# Mutating a minibinder against a putative rhamnosyltransferase

The target is putative UDP-rhamnose:rhamnosyltransferase 1 from Petrosaviidae, possibly a single domain of it.

Target sequence: MDASSGSMHVLMLPWLAFGHILPFTELAKRIARQGRRVTLLSTPRNTRRLIRIPPELAGLVRVVDVHLPHVEGLPEDAEASIDLPSDDPRPYLRQAYDVAFADKL

Starting binder, 77 residues: LRFIRRLVDALYRAVLDFLDEEEEEEEEEEEEDNVVVYAANLFPDDDDDDDSDYVLRFRKKGKGPKVGEVRLRIKKD

Co-folded model of the target and the binder:
Amino acid sequence: MDASSGSMHVLMLPWLAFGHILPFTELAKRIARQGRRVTLLSTPRNTRRLIRIPPELAGLVRVVDVHLPHVEGLPEDAEASIDLPSDDPRPYLRQAYDVAFADKL
Amino acid sequence: LRFIRRLVDALYRAVLDFLDEEEEEEEEEEEEDNVVVYAANLFPDDDDDDDSDYVLRFRKKGKGPKVGEVRLRIKKD
Repeated sequence: MDASSGSMHVLMLPWLAFGHILPFTELAKRIARQGRRVTLLSTPRNTRRLIRIPPELAGLVRVVDVHLPHVEGLPEDAEASIDLPSDDPRPYLRQAYDVAFADKL
Repeated sequence: LRFIRRLVDALYRAVLDFLDEEEEEEEEEEEEDNVVVYAANLFPDDDDDDDSDYVLRFRKKGKGPKVGEVRLRIKKD
């Protein structure tokens, strides 16, 4: 009996890399199958290309898209490390992540 | 066994362990029927990308910066 799910809600803010987004999506689905609600923060491009929630879990896994702020030096459409042409803009991606996601903590 | 499966299994166990502990503690407090927020924040630190730690940080709504932290280090083959 799932008596624990009423007051507990899991919020996930994976780092913006495929190696983090994909495992956390699987984790969210597994937690939801136990009856717990999960909110998974993402960005529009990453949601379209990576996140698939089965219809039976759509009531428990809520994907919330956040738009990254403009950051000088970050390519306009970059929403994950794979979108970067090199390692040079990586600190700007982290900066955008911190502004967009960390405020939700 | 695949790396992703091992990673998800480890993360899942850590989350379940934390959630079970929180429910025991909440028995003493009146619930507002509010969302209890737990943040899983996996920042790669300054280390190499392939050697990143997966850090789970847990926070209850209305509490301070964090309530607990679990660090998982899953190496690629």

The site includes a target strand, M8 to M12, and a helical face running from G19 to Q34. The binder lays its first helix along that face and pairs its first strand with the target's. Each trial mutates the template, meaning the best binder so far. All structures and binding outcomes here are computed, and none is measured.

## Trial 1: L7F, E26D

Problem: What happens when L7F and E26D alter the binder's helix?

Solution: The mutant is predicted to bind worse. Binder L7 rests on target P23, while binder E26 has no steady partner. The mutant cannot be placed reliably, so its contacts offer no explanation.

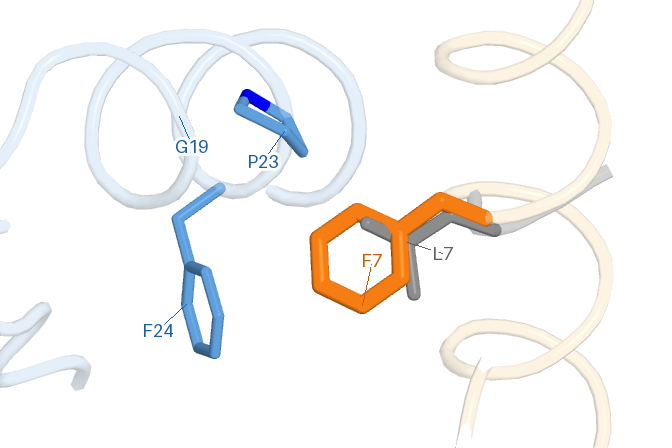
L7F near target G19, P23 and F24, with the old side chain gray, the new one orange and target residues blue. The close-ups each come from a single predicted structure, whose polar contacts are dashed; some don't hold up in repeat predictions, and the text doesn't count them.

## Trial 2: L7F, L19M

Problem: How does L7F fare with another helix mutation, L19M?

Solution: Predicted affinity is lower. Binder L19 lies against target M8 and R36 in the template, but the mutant's pose is uncertain. Both trials share L7F, hinting that a ring fits poorly by target P23, though neither isolates it.

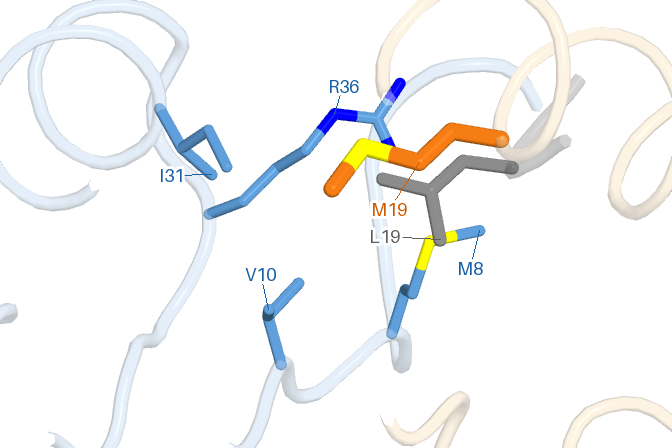
L19M near target M8, V10, I31 and R36.

## Trial 3: A40L, N41Q

Problem: What do A40L and N41Q do in the binder's first strand?

Solution: This design is expected to be a much stronger binder and becomes the template. Binder L40 keeps alanine's backbone hydrogen bonds to target L11 and L13 and adds packing against target V10 and M12. Binder N41 only grazes the target, whereas Q41 lies against target L13 and L105 and hydrogen-bonds to Y97. The longer side chains probably fill vacant space, though their shares are unknown. The pose also shifts, and binder D20 gains a salt bridge to target R36.

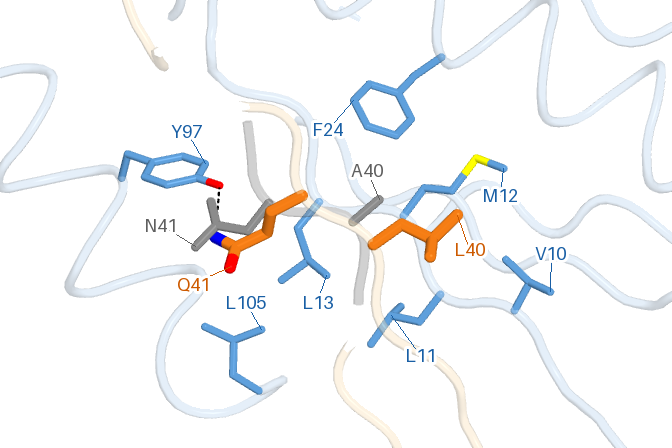
A40L and N41Q among target V10, M12, L13, Y97 and L105.

## Trial 4: V35Q, V37Q, Y38F, D47Q

Problem: How do V37Q and Y38F in that strand combine with the loop mutations V35Q and D47Q?

Solution: The combination ranks lower. Binder Q37 trades valine's packing on target L11 for contacts with M8 and H9, and binder Q47 loses aspartate's hydrogen bond to target S81. Binder F38 still touches target M8, but binder V36 loses its backbone bonds, suggesting a frayed strand pairing.

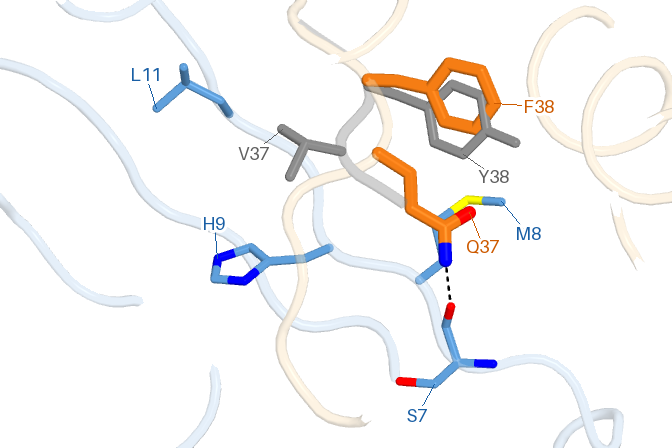
Y38F and V37Q beside target S7, M8, H9 and L11.

## Trial 5: E23K, N34T

Problem: What follows from E23K in the helix and N34T in a loop?

Solution: A weaker binder is expected. The salt bridges from binder E23 and D20 to target R36 both vanish, plausibly because lysine brings positive charge near the arginine. Binder position 34 skims target S7 either way.

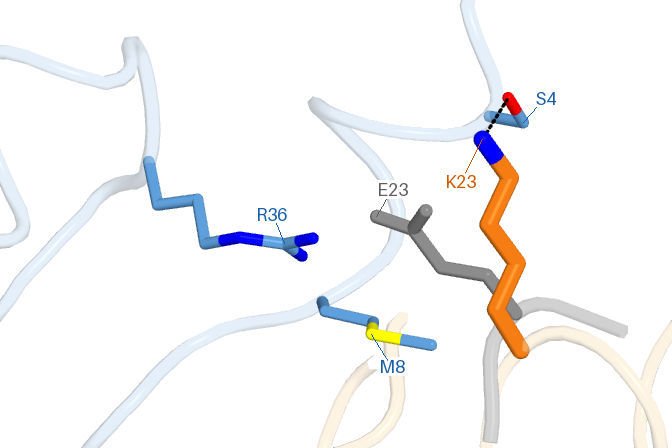
E23K beside target M8 and R36.

## Trial 6: L11F, L19H

Problem: How does the helix respond to L11F and L19H?

Solution: Predicted affinity is far lower. Binder F11 reaches past target L27 to V10 and I31, while binder H19 loses leucine's contact with target R36. The pose shifts and binder D9 loses its salt bridge to target R30, so the larger ring may be displacing the helix.

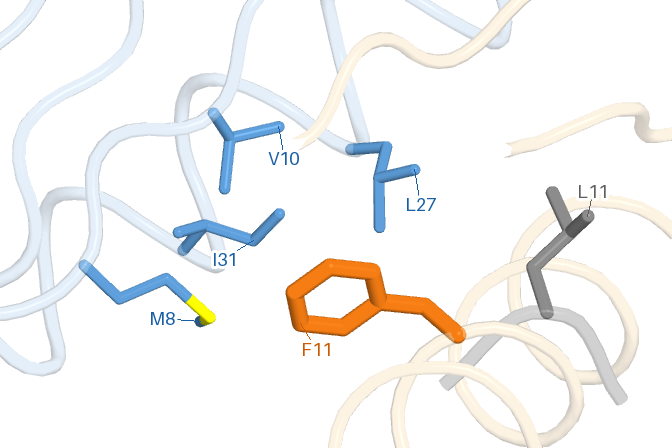
L11F near target V10, L27 and I31, with the old binder laid onto the new pose.

## Trial 7: V15I, E26M, D49N, K61N

Problem: What comes of V15I and E26M in the helix, plus D49N and K61N in loops?

Solution: The design ranks about level, and the template stays. Binder I15 adds target L27 to valine's contact with I31. Binder M26 sits more loosely on target M8, and binder N61 gives up lysine's bonds to the backbone of target K104 and L105. Gains and losses may cancel.

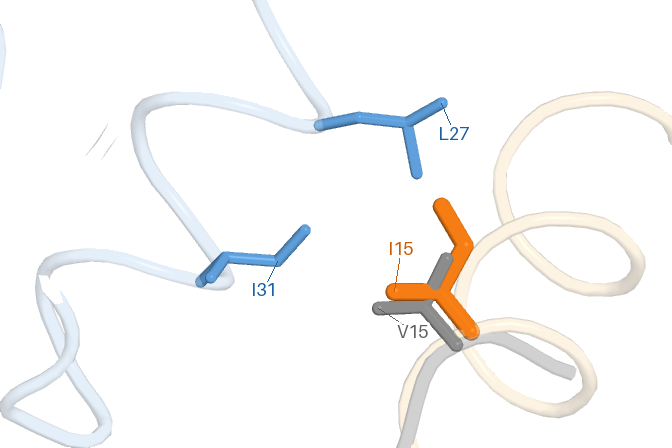
V15I beside target L27 and I31.

## Trial 8: L11K, E22L, L40F, D45Y

Problem: What results from L11K and E22L in the helix with L40F and D45Y in the strand?

Solution: The mutant is a far poorer predicted binder. Without a reliable pose, the causes are guesses. Binder K11 puts charge where leucine meets the hydrophobic target L27, binder F40 may crowd target V10 and M12, and binder Y45 cannot replace aspartate's salt bridge to target R94.

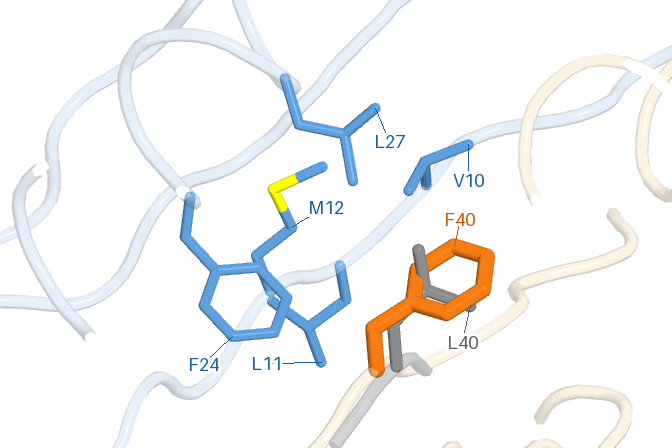
L40F near target V10, M12 and F24.

## Trial 9: E22Y, E26N, A39L, D49L

Problem: How do helix mutations E22Y and E26N fare with strand mutation A39L and loop mutation D49L?

Solution: They are predicted to bind much worse. Binder Y22 gains target M8 as N26 loses it, and binder L49 finds target G19, H20 and P23. However, binder L39 only brushes target L11, where alanine sits snugly, and backbone bonds to target S7 and H9 disappear. Disturbed pairing probably outweighs the new packing.

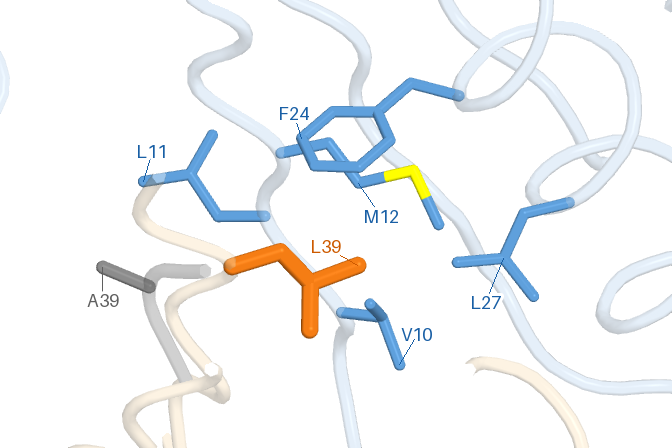
A39L near target L11, F24 and L27, with the old binder laid onto the new pose.

## Trial 10: D20S, N34E

Problem: What is the effect of D20S in the helix and N34E in a loop?

Solution: The pair ranks lower. Uncharged binder S20 cannot keep the salt bridge to target R36, a likely cost. Binder E34, like asparagine, hardly reaches target S7.

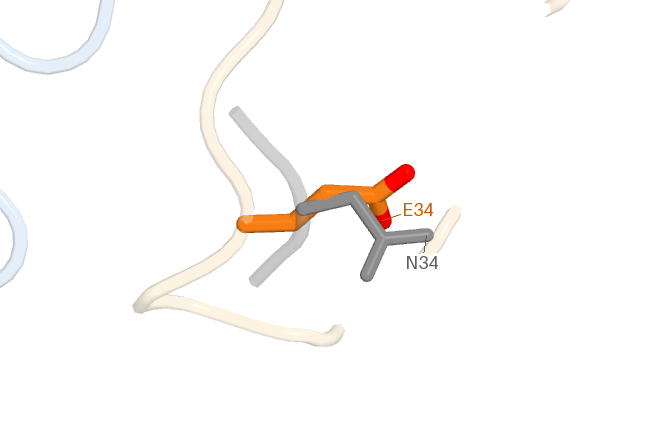
N34E, with no target residue close enough to draw.

## Trial 11: L11A, E23D, A39V, L40Y

Problem: What happens with L11A and E23D in the helix and A39V and L40Y in the strand?

Solution: A much weaker binder is expected. Binder A11 still touches target L27, and binder D23 keeps the bridge to target R36 but loses M8. Binder V39 takes over the backbone bonds to target L11 and L13, while binder Y40 leaves target V10 and M12 for L105. The strand appears to slip by one residue.

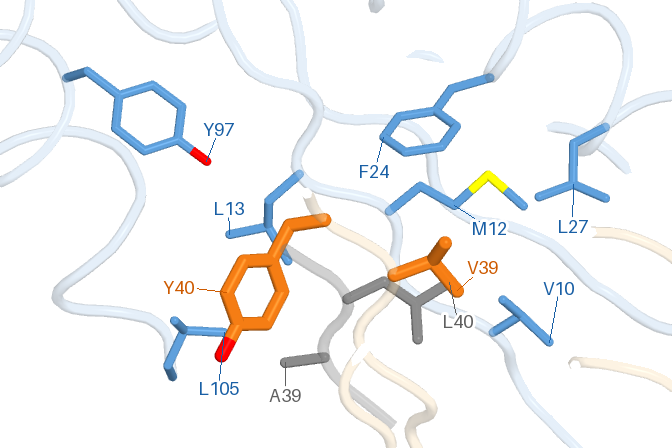
A39V and L40Y near target M12, F24 and L105, with the old binder laid onto the new pose.

## Trial 12: V35P, Y38A

Problem: What do loop mutation V35P and strand mutation Y38A do together?

Solution: The design ranks far lower. Binder P35 settles against target S7, but binder A38 loses tyrosine's packing on target M8 and its backbone bond to H9. Alanine's small size and proline's constrained backbone could each loosen the pairing.

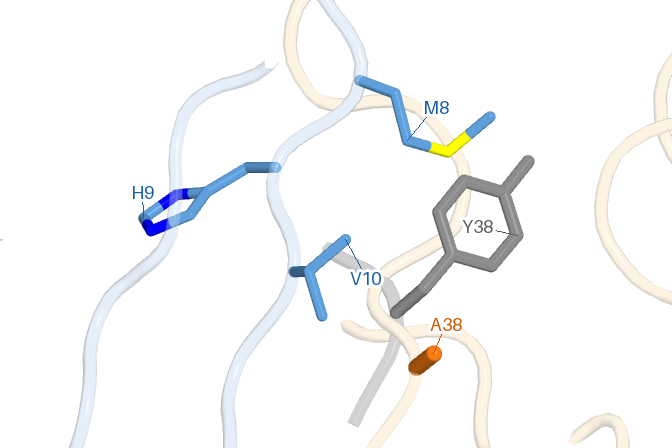
Y38A beside target M8, H9 and V10.

## Trial 13: D45E, R59K

Problem: How do D45E in the first strand and R59K in the second affect the design?

Solution: It is a poorer predicted binder. Binder E45 loses aspartate's contacts with target W15 and R94 despite carrying the same charge, so length may matter. Binder position 59 stays marginal, near target L105.

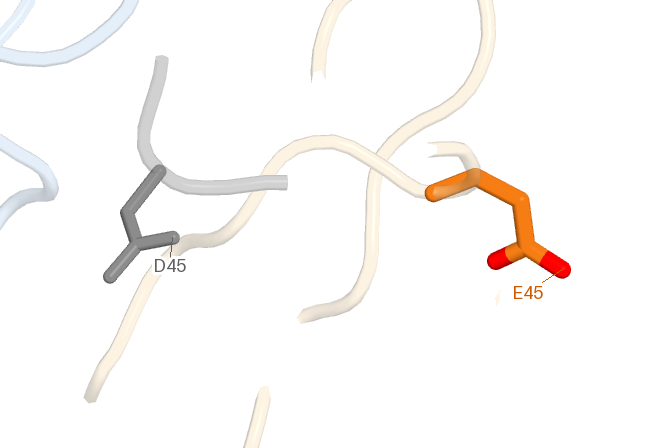
D45E, with the old binder laid onto the new pose and no target residue close enough to draw.

## Trial 14: V8F, V37Y, Q41L, D49H

Problem: What follows from helix mutation V8F, strand mutations V37Y and Q41L, and loop mutation D49H?

Solution: Predicted affinity is much lower, and no dependable pose emerges. Binder V8 nestles among target P23, E26 and R30, where a ring may not fit. Binder L41 also lacks the amide that bonds to target Y97.

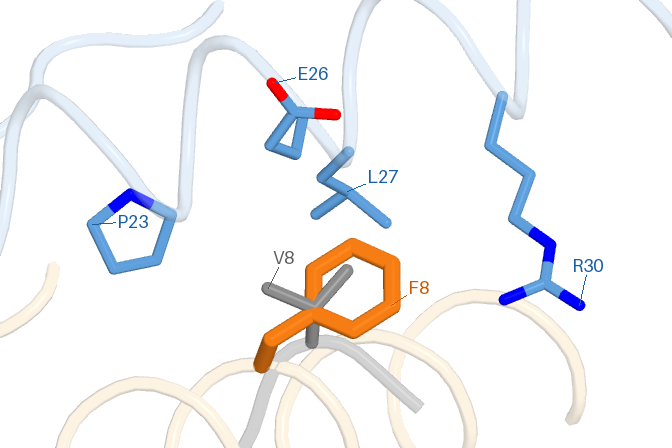
V8F near target P23, E26, L27 and R30.

## Trial 15: V37S, A39M, L42N, D49T

Problem: How do strand mutations V37S, A39M and L42N fare with loop mutation D49T?

Solution: The mutant is predicted to bind far worse. In a shifted pose, binder S37 bonds to the backbone of target L11, and binder M39 moves from that residue to target F24. Polar binder N42 loses leucine's packing on target H20 and F24. Lost hydrophobic contact and altered pairing probably both contribute.

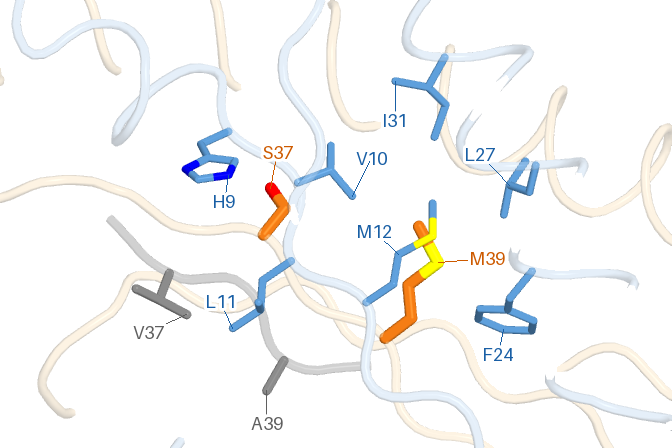
A39M and V37S near target L11 and F24, with the old binder laid onto the new pose.

## Trial 16: L11F, L40V

Problem: What happens when L11F in the helix accompanies L40V in the strand?

Solution: The pair ranks much lower. Binder F11 keeps target L27. Binder V40 retains its backbone bonds but touches target F24 instead of V10 and M12. Valine may be too short, although L11F also appears in another large drop.

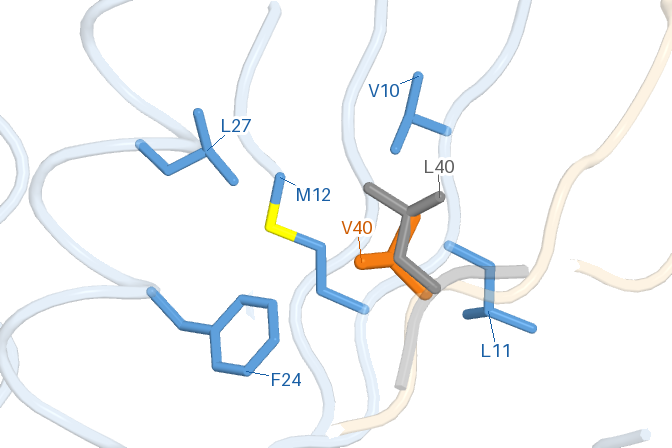
L40V near target V10, M12 and F24.

## Trial 17: L16M, N34E, V36S, P44Q

Problem: What comes of helix mutation L16M, loop mutation N34E, and strand mutations V36S and P44Q?

Solution: This design is expected to be a stronger binder and becomes the template. Binder M16 reaches target Q34, which leucine does not, as binder Y12 lets go of it. Binder S36 preserves the backbone bonds to target S7 and H9, Q44 takes over proline's hydrogen bonding to target H20, and binder E34 stays peripheral. No mutation can be credited alone.

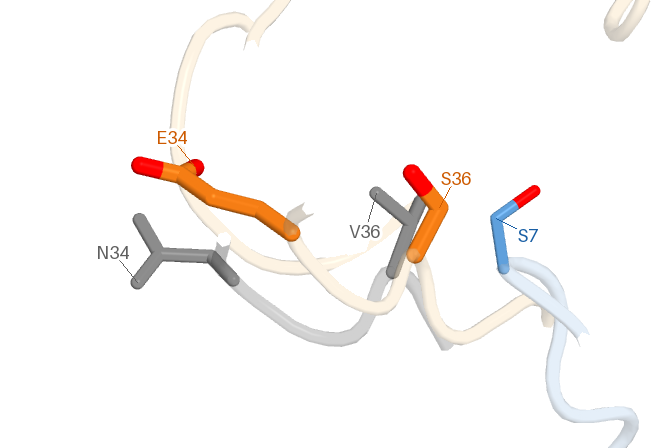
V36S and N34E near target S7.

## The final design

The best design carries A40L, N41Q, L16M, N34E, V36S and P44Q. It is predicted to bind far better than the start, with a confidently modelled interface.

Final sequence: LRFIRRLVDALYRAVMDFLDEEEEEEEEEEEEDEVSVYALQLFQDDDDDDDSDYVLRFRKKGKGPKVGEVRLRIKKD

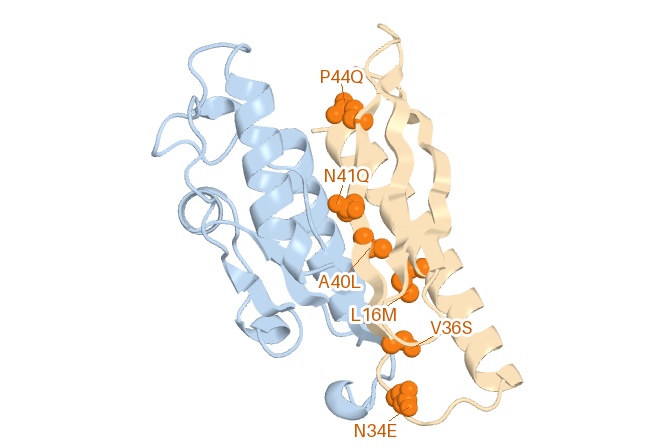
The final complex, with the target pale blue, the binder pale orange and side chains that differ from the start as orange spheres.

## What this target wants

The predictions favor a binder strand whose positions 36, 38 and 40 pair with the target backbone from S7 to L13. Along it, they favor a ring at 38 against target M8, alanine at 39, leucine at 40 against target V10 and M12, glutamine at 41 for target Y97, and leucine at 42 against target H20 and F24.

On the binder helix, they favor aliphatic residues at 7, 8, 11 and 15 over target P23, L27 and I31, with acids at 9 for target R30 and at 20 and 23 for target R36.

They disfavor rings at binder positions 7, 8 and 11, loss of the acids facing target R36, and changes that disturb the strand pairing. Because every trial combines mutations, each single-position preference remains an inference.